Side-chain swaps in an antibody Fv against a Chitinophaga T9SS protein

The starting design was an antibody Fv modelled against the T9SS C-terminal target domain-containing protein from Chitinophaga. Every structure and outcome described here came from computation, not from experiment.

Target, possibly one domain of the protein: MYCWSLLFFIHINVTDMQQLPANKGRVRIQVPSLAFEQGTVQCTIYDAQQMPVRMIPLEAGHVRGVYTLQLASLPSGEYTVQVKGQQLAVKLEH

Starting design: VH: EVKLEESGGGLVQPGGSMKLSCVASGFTLNRFIMNWVRQSPEKGLEWVAEIMVLTSGDVTYYAESVKGRFTISSDKSKRSVYLQMNNLRAEDTGIYFCSLLILDNDYWGQGTLVTVSS VL: QAVVTQESALTTSPGETVTLTCRSSTGIDEDKHYVNWVQEKPDHLFTGLIGGTDNRIPGVPARFSGSLIGDKAALTITGAQTDDEAIYFCALTPKNTMVFGGGTKLTVL

Structure prediction before any mutation:
């Protein structure tokens, strides 16, 4: 029985991140921990092939940790949002 | 169908205490945001307190006018949120509503009347 | 603390398009804030309409829409109906708090 280092990393990175309803090429996410932080945090968007397609700086301290990502230039589909080593599967719709 | 039911309101003298309850049903998420909002003729709608119920723990916020006197809490197993109100003042009089945010969808209860009067 | 301002009253007619506005003394930034709209009918019956600035809550009629117009949040009713006569509040989140506007009384004649 191994390797709890990867499974442990997955368990440690369980998050309260979630997608909120949005349309018109926007993706709204909630990252509650950022509501109490300062500074800039990097948000990376990966496509279905796990290739990075956007890197977006997030200003910490938004209410409830809610952010609107303007992704209208990307095709509709499934993406992965990564913030502070935590990942969330999201749907983008136009 | 999401349903909210407030209870616990009534008449109380200044300086007294009261506990409000809000029971929510019709949803299965283990993460939600609940607010207490009060309405009075003098101030209209006034936000009172918020609790974010998260898997990592609860996060609470309070309006400045109630800080130190009111405490919001939750019981996840009963899908309930409470507002403990201490050292009540006449200006706390109003109809208290709980509102539930699930993925930004805002649901409101019917309210419970709190009257603080001698 | 931010001051949220709404028109005190507006009058429209059935079938007309009317826009209610919500302004913050500290401004509204789509990336940092969001606006909820709620309807109040007698007696103290509150119904959520719009969350997240432009998301219509399930079950809310399609004639209701939310948006940002310039520096203001807006609730637009396209084809107003007589039962839309109500008080409409916006709630804005400028910081770690929630602030309600004073409400707009909409009359449909």
């Amino acid at each position: 029985m191994y390797c709890w280092s990867l499974l442990f990393f997955i368990h440690i990175n369980v998050t309260d991140m979630q997608q909120l309803p949005a349309n018109k090429g926007r993706v709204r996410i909630q990252v509650p921990s950022l509501a109490f932080e300062q500074g800039t945090v990097q948000c990376t968007i990966y496509d279905a092939q796990q290739m990075p397609v956007r890197m977006i700086p997030l200003e910490a301290g938004h209410v409830r940790g809610v952010y609107t990502l303007q992704l209208a230039s990307l095709p509709s589909g499934e993406y992965t949002v990564q913030v502070k080593g935590q990942q969330l599967a999201v749907k983008l719709e136009h | 169908e999401v349903k909210l039911e407030e209870s616990g309101g009534g008449l109380v003298q200044p300086g007294g205490s009261m506990k409000l309850s809000c029971v929510a049903s019709g949803f299965t998420l283990n993460r939600f945001i609940m607010n207490w909002v009060r309405q009075s003729p003098e101030k209209g709608l006034e936000w009172v307190a918020e609790i974010m119920v998260l898997t990592s723990g609860d996060v609470t916020y309070y309006a400045e006018s109630v800080k130190g006197r009111f405490t919001i809490s939750s019981d996840k197993s009963k899908r309930s949120v409470y507002l403990q109100m201490n050292n009540l003042r006449a200006e706390d009089t109003g109809i208290y509503f709980c509102s539930l945010l699930i993925l930004d969808n805002d649901y409101w209860g019917q309210g419970t009347l709190v009257t603080v009067s001698s | 603390q931010a001051v949220v301002t709404q028109e005190s009253a507006l009058t429209t007619s059935p079938g007309e398009t009317v826009t209610l506005t919500c302004r913050s003394s500290t401004g509204i930034d789509e990336d940092k804030h969001y606006v909820n709209w709620v309807q109040e009918k007698p007696d103290h019956l509150f119904t959520g309409l719009i969350g997240g600035t432009d998301n219509r809550i399930p079950g809310v009629p399609a004639r209701f829409s939310g948006s940002l117009i310039g520096d203001k949040a807006a609730l637009t009713i396209t084809g107003a109906q007589t039962d839309d006569e109500a008080i409409y509040f916006c709630a804005l989140t400028p910081k770690n708090t929630m602030v309600f506007g004073g409400g707009t009384k909409l009359t449909v004649l």

Residues were numbered sequentially along each chain, not by an antibody scheme. On the heavy side, VH R31 in CDR-H1 and VH L54, T55 and S56 in CDR-H2 gathered around target loop residue D16. VH I33, E50 and M52 lay against target R64, in another loop, with the glutamate forming a salt bridge. VH V59 and Y61 covered the target's helical F36, and VH D104 paired with target R28. On the light side, VL E30 and D54 formed salt bridges with target R26, while VL N55, T93 and Y34 rested against target P21, V63 and V66, respectively.

Each design was made from, and compared with, the best one so far, called the parent.

1. VH L54I + VL D31G was predicted to weaken binding. In the parent, VH L54 lay against target D16 and P32, and the backbone of VL D31 hydrogen-bonded to target H62. Isoleucine branches closer to the backbone and glycine loosens a loop, so either might have disturbed the fit. The design could not be placed reliably, leaving its contacts unknown, and the parent stayed.

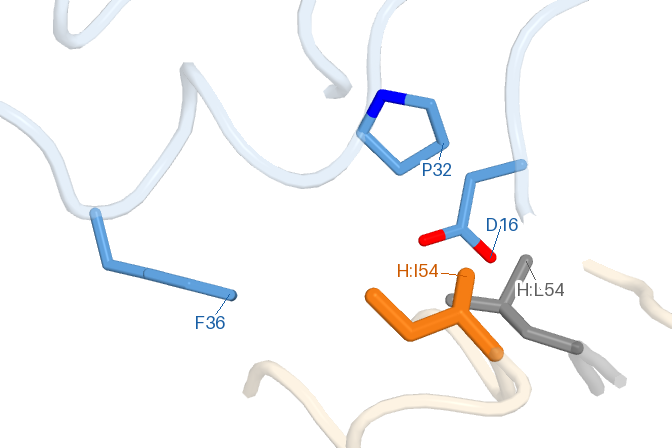
VH L54I near target D16, P32 and F36, with the old side chain in gray, the new one in orange and target residues in blue. Throughout, dashed lines are the polar contacts of just the one model drawn; the text follows the consensus of the predictions, so the two can differ.

2. For VH R31K + V59T, predicted affinity was lower. VH R31 had hydrogen-bonded to the backbone of target D16 and M17, and VH V59 had rested on target F36. Threonine would bring a hydroxyl to that aromatic surface, a plausible cost, but without a dependable model of the complex neither swap could be blamed. Both were dropped.

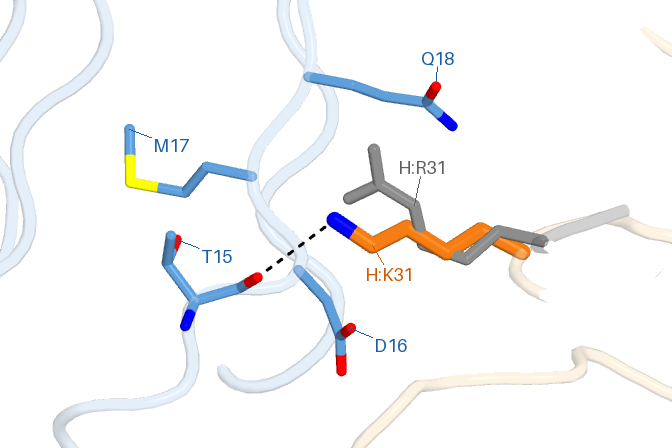
VH R31K beside target T15, D16, M17 and Q18.

3. VH E50Q + T55K + L103Y was predicted to be deleterious. Glutamine removed the charge that VH E50 had offered target R64, and lysine removed the hydroxyl that VH T55 had offered target D16. Tyrosine added bulk in CDR-H3, where VH L103 had only grazed target Q18 to P21. Lost polar pairing was a reasonable suspect, though the new binding geometry was uncertain. The parent was retained.

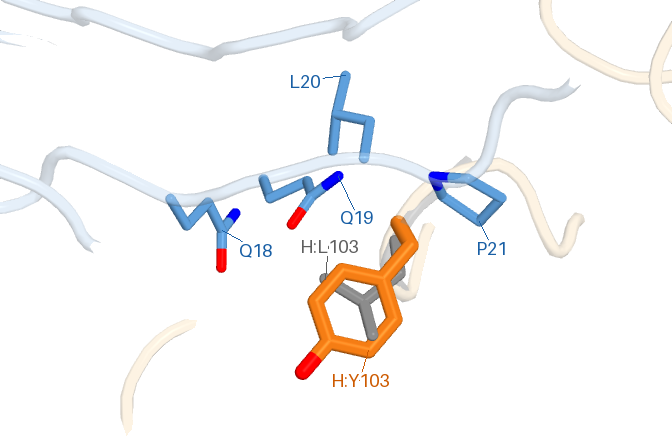
VH L103Y, laid onto the parent's pose, with target Q18, Q19, L20 and P21.

4. The predicted effect of VH E50M + VL T93F was negative. Methionine could not keep the salt bridge from VH E50 to target R64, and phenylalanine put a rigid ring where VL T93, in CDR-L3, had met target V63. The missing charge or the ring's shape may have been responsible, but no trustworthy structure emerged to decide between them. Neither swap was kept.

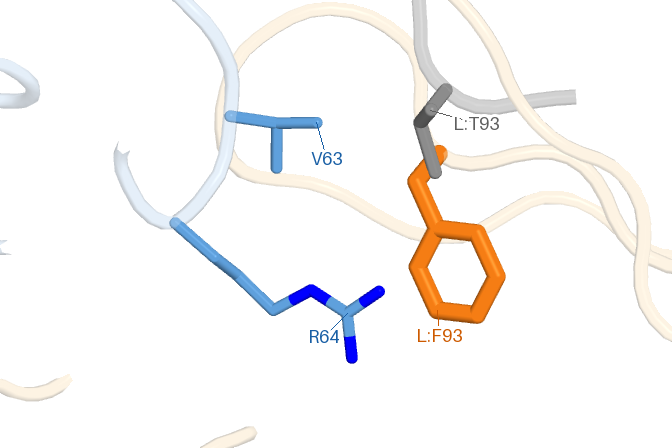
VL T93F next to target V63 and R64.

5. VL K95V + N96I was predicted to weaken binding. Both original CDR-L3 residues had made only glancing contact with target V63. Branched hydrocarbon side chains might seem natural partners for a valine, yet the design had no well-defined position on the target, and the contacts did not explain the loss. The starting design remained the parent.

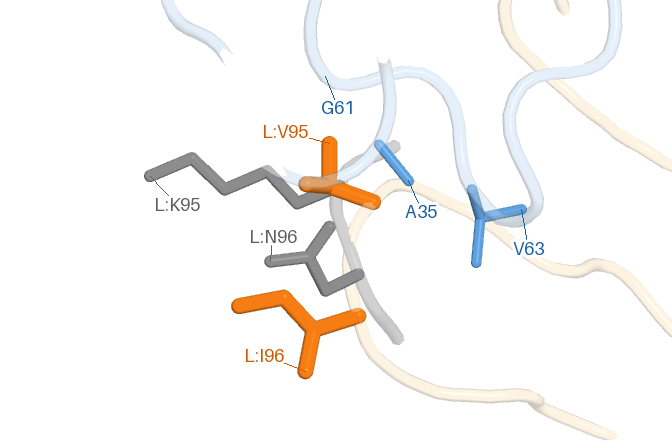
VL K95V + N96I with target A35, G61 and V63.

6. VH R31I + VL D29V + VL N55Y was predicted to strengthen binding. VH I31 stayed against target D16 without arginine's hydrogen bonds to the target backbone. VL Y55, in CDR-L2, likewise gave up a hydrogen bond while remaining against target P21. VL position 29 made no lasting contact before or after. Target R64 also lost its packing with VH E50 and its hydrogen bond with VL Y34. Nonpolar fit may have outweighed these losses, since aromatic rings often sit well on proline, but no swap was isolated. This design became the parent.

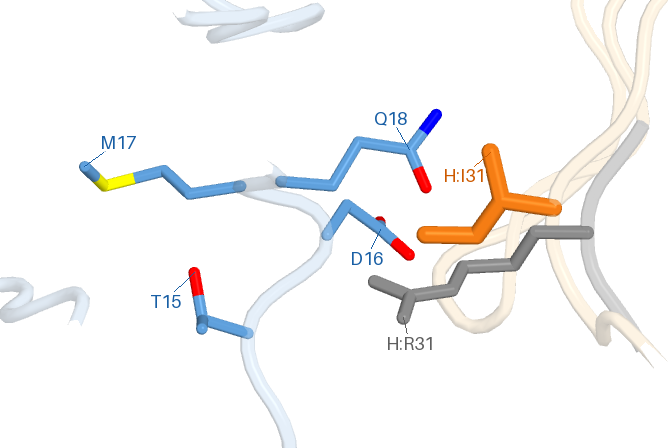
VH R31I beside target T15, D16, M17 and Q18.

7. With VH N35H + VH T55S + VL D31G, predicted affinity was much lower. In the parent, VH N35 skimmed target R64, VH T55 hydrogen-bonded to target D16 through both backbone and side chain, and VL D31 hydrogen-bonded to target T68. Histidine might have crowded the site, while serine and glycine might have loosened their loops. No reliable placement was available to check either idea, and the swaps were discarded.

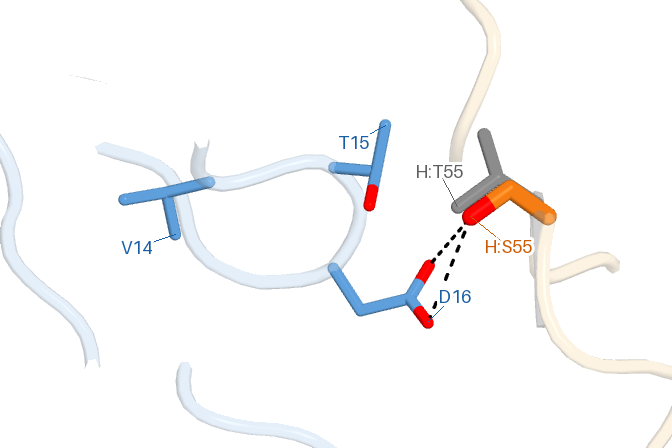
VH T55S near target V14, T15 and D16.

8. VH L54S was predicted to be strongly beneficial. Leucine had pressed a hydrocarbon side chain against target D16 and P32, whereas serine hydrogen-bonded to the aspartate and still touched the proline. Nearby, VH I31 gained contact with target M17, Q30 and P32, although VL K32 left target H62. This swap stood alone and so earned the credit. A small hydroxyl probably suited the carboxylate better and may have let CDR-H1 settle closer. The design became the new parent.

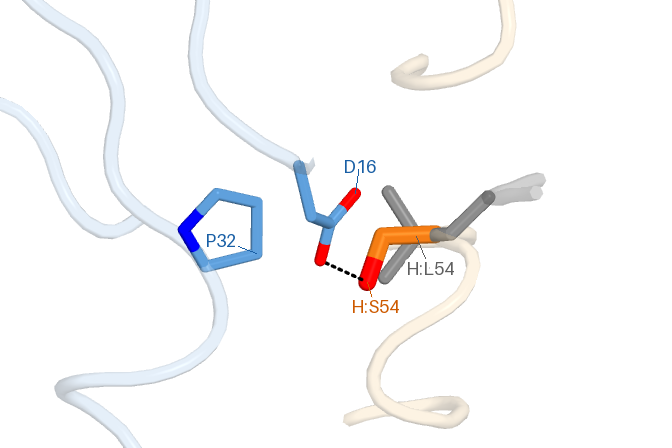
VH L54S with target D16 and P32.

9. VH I31F + I33V was predicted to weaken binding greatly. VH I31 had spanned target D16, M17, Q18, Q30 and P32, but phenylalanine reached only Q30 and P32 of that patch. VH V33 still met target R64, as isoleucine had. In CDR-H2, VH S56 lost its backbone hydrogen bond to target D16 and its contact with target S33, and VH V59 came away from target A35. The ring may have shifted the heavy chain, though the shorter valine could also have contributed. The parent stood.

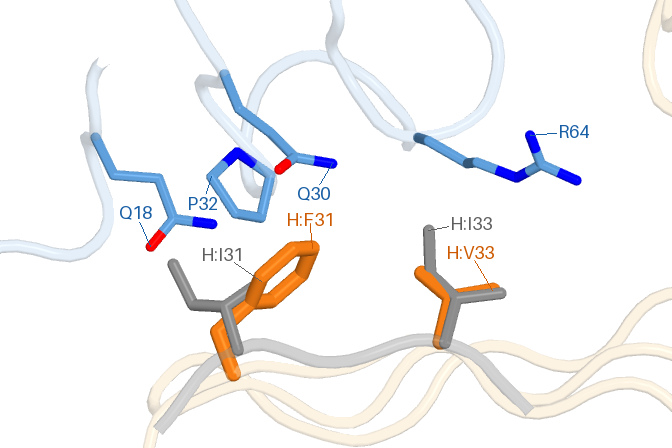
VH I31F + I33V with target Q18, Q30, P32 and R64, the parent laid onto the new pose.

10. For VH I33N + VH L101F + VL N96D, the predicted effect was negative. VH I33 and L101 had both flanked target R64. Afterwards, VH N33 hydrogen-bonded to target Q30 instead, and VH F101 had no stable partner. VL D96 sat more firmly on target V63 than asparagine had, and VH Y61 joined it. Backbone hydrogen bonds appeared from VH I31 to target Q18 and from VL G52 to target R28. However, VH D104 lost its salt bridge to target R28, VH L103 left target Q18, and VL T93 left target V63. The gains apparently did not repay the lost packing and charge pairing, and the design was set aside.

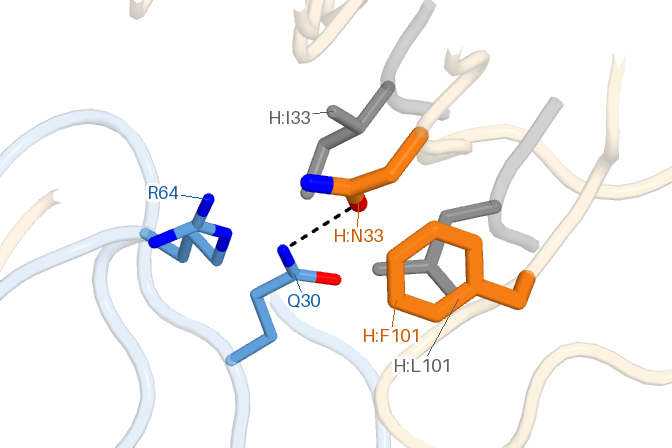
VH I33N + L101F with target Q30 and R64.

11. VL D54R + Y55P was predicted to be severely deleterious. VL D54 had made a hydrogen bond to target N23 and a salt bridge to target R26, while the new arginine merely brushed the asparagine. VL P55 still touched target P21, as tyrosine had, but VH D104 no longer did. Reversing the charge beside a target arginine was the likeliest cause, although proline could also have distorted CDR-L2. The parent was unchanged.

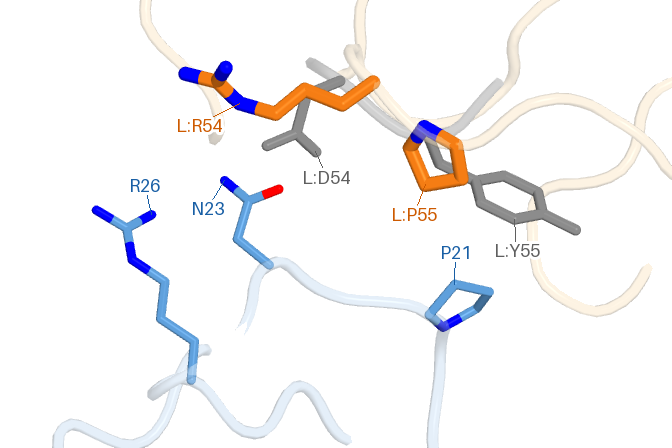
VL D54R + Y55P near target P21, N23 and R26.

12. With VH L29N + VL T93M, predicted affinity was higher. VH position 29 only grazed target Q18 in either form. VL M93 kept threonine's contact with target V63 and extended to target R64, which VH L101 ceased to pack against. A long, flexible side chain may have followed this loop more easily than the ring in design 4, though both swaps came with others. This design took over as the parent.

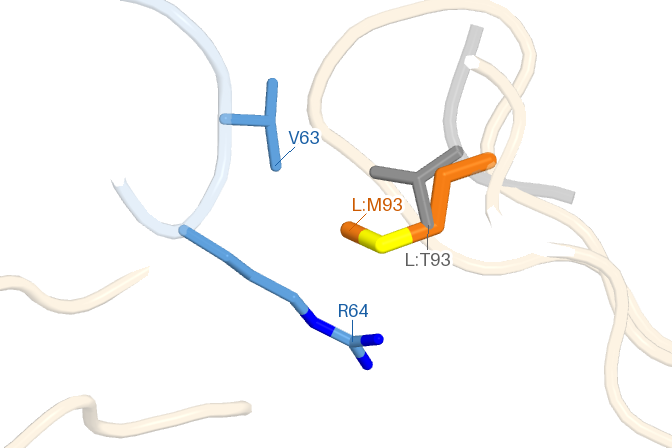
VL T93M next to target V63 and R64.

13. VH I102V was predicted to be neutral. Neither isoleucine nor valine at this CDR-H3 position engaged the target consistently, so trimming a carbon presumably changed little at the interface. The swap was not carried forward.

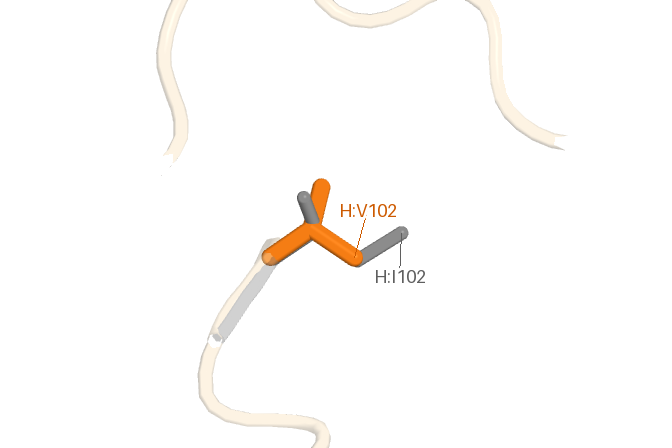
VH I102V, with no target residue near enough to be drawn.

14. VL E30D + M98E left predicted affinity about the same. VL position 30 had no persistent contact in either the parent or this design. VL M98 had lain at the edge of target R64, and glutamate formed a salt bridge to it, while VH L101 and VL Y34 also closed against that arginine. The cost of stripping water from a carboxylate may have cancelled the gain. The parent stayed.

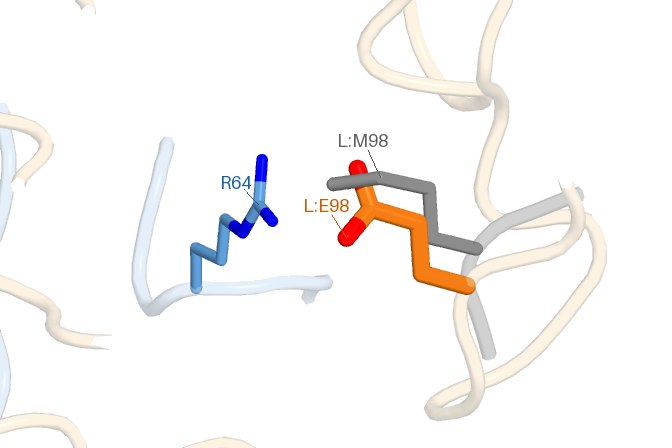
VL M98E beside target R64.

15. The predicted effect of VH M52Q + VL P94I + VL M98E was roughly neutral. VH Q52 kept methionine's contact with target R64 but lost target P32, and VL position 94 remained without a regular partner. VL E98 again formed a salt bridge with target R64, against which VH L101 gained packing and VH E50 lost it. As in design 14, another acid at this arginine brought no evident advantage, and the swaps were not kept.

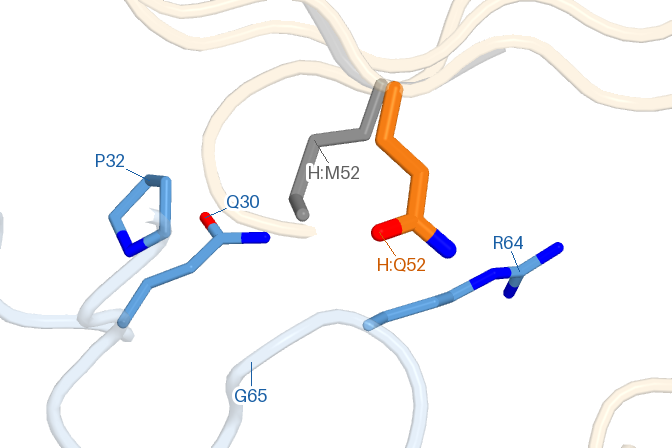
VH M52Q among target Q30, P32, R64 and G65.

The best design overall was design 12, which carried VH L29N + R31I + L54S and VL D29V + N55Y + T93M. Its predicted affinity was much higher than that of the starting design, and its interface was modelled with confidence.

Final design: VH: EVKLEESGGGLVQPGGSMKLSCVASGFTNNIFIMNWVRQSPEKGLEWVAEIMVSTSGDVTYYAESVKGRFTISSDKSKRSVYLQMNNLRAEDTGIYFCSLLILDNDYWGQGTLVTVSS VL: QAVVTQESALTTSPGETVTLTCRSSTGIVEDKHYVNWVQEKPDHLFTGLIGGTDYRIPGVPARFSGSLIGDKAALTITGAQTDDEAIYFCALMPKNTMVFGGGTKLTVL

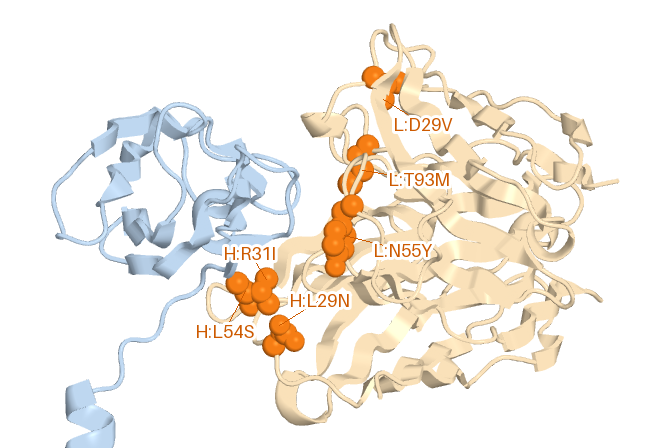
The whole final complex, with the target in pale blue, the binder in pale orange and side chains that differ from the start as orange spheres.

Around target D16, the predictions favored small hydroxyl side chains at VH positions 54, 55 and 56, with the clearest evidence for serine at 54. Beside them, VH I31 spread across target D16 to Q18, Q30 and P32, and VH V59 covered target A35 and F36. Target R64 was best served by nonpolar walls, VH I33, VH M52 and VL M93, together with an acid at VH position 50. The favored designs also kept VL D31 and D54 opposite target R26, VH D104 opposite target R28, and VL Y55 against target P21.

The predictions disfavored designs that removed or reversed the charge of VH E50 or VL D54, put phenylalanine at VH 31, VH 101 or VL 93, shortened VH I33 or made it polar, or placed glycine at VL 31. Each of these warnings came from combined swaps and so remained tentative. Adding a salt bridge to the already paired target R64 brought no predicted gain.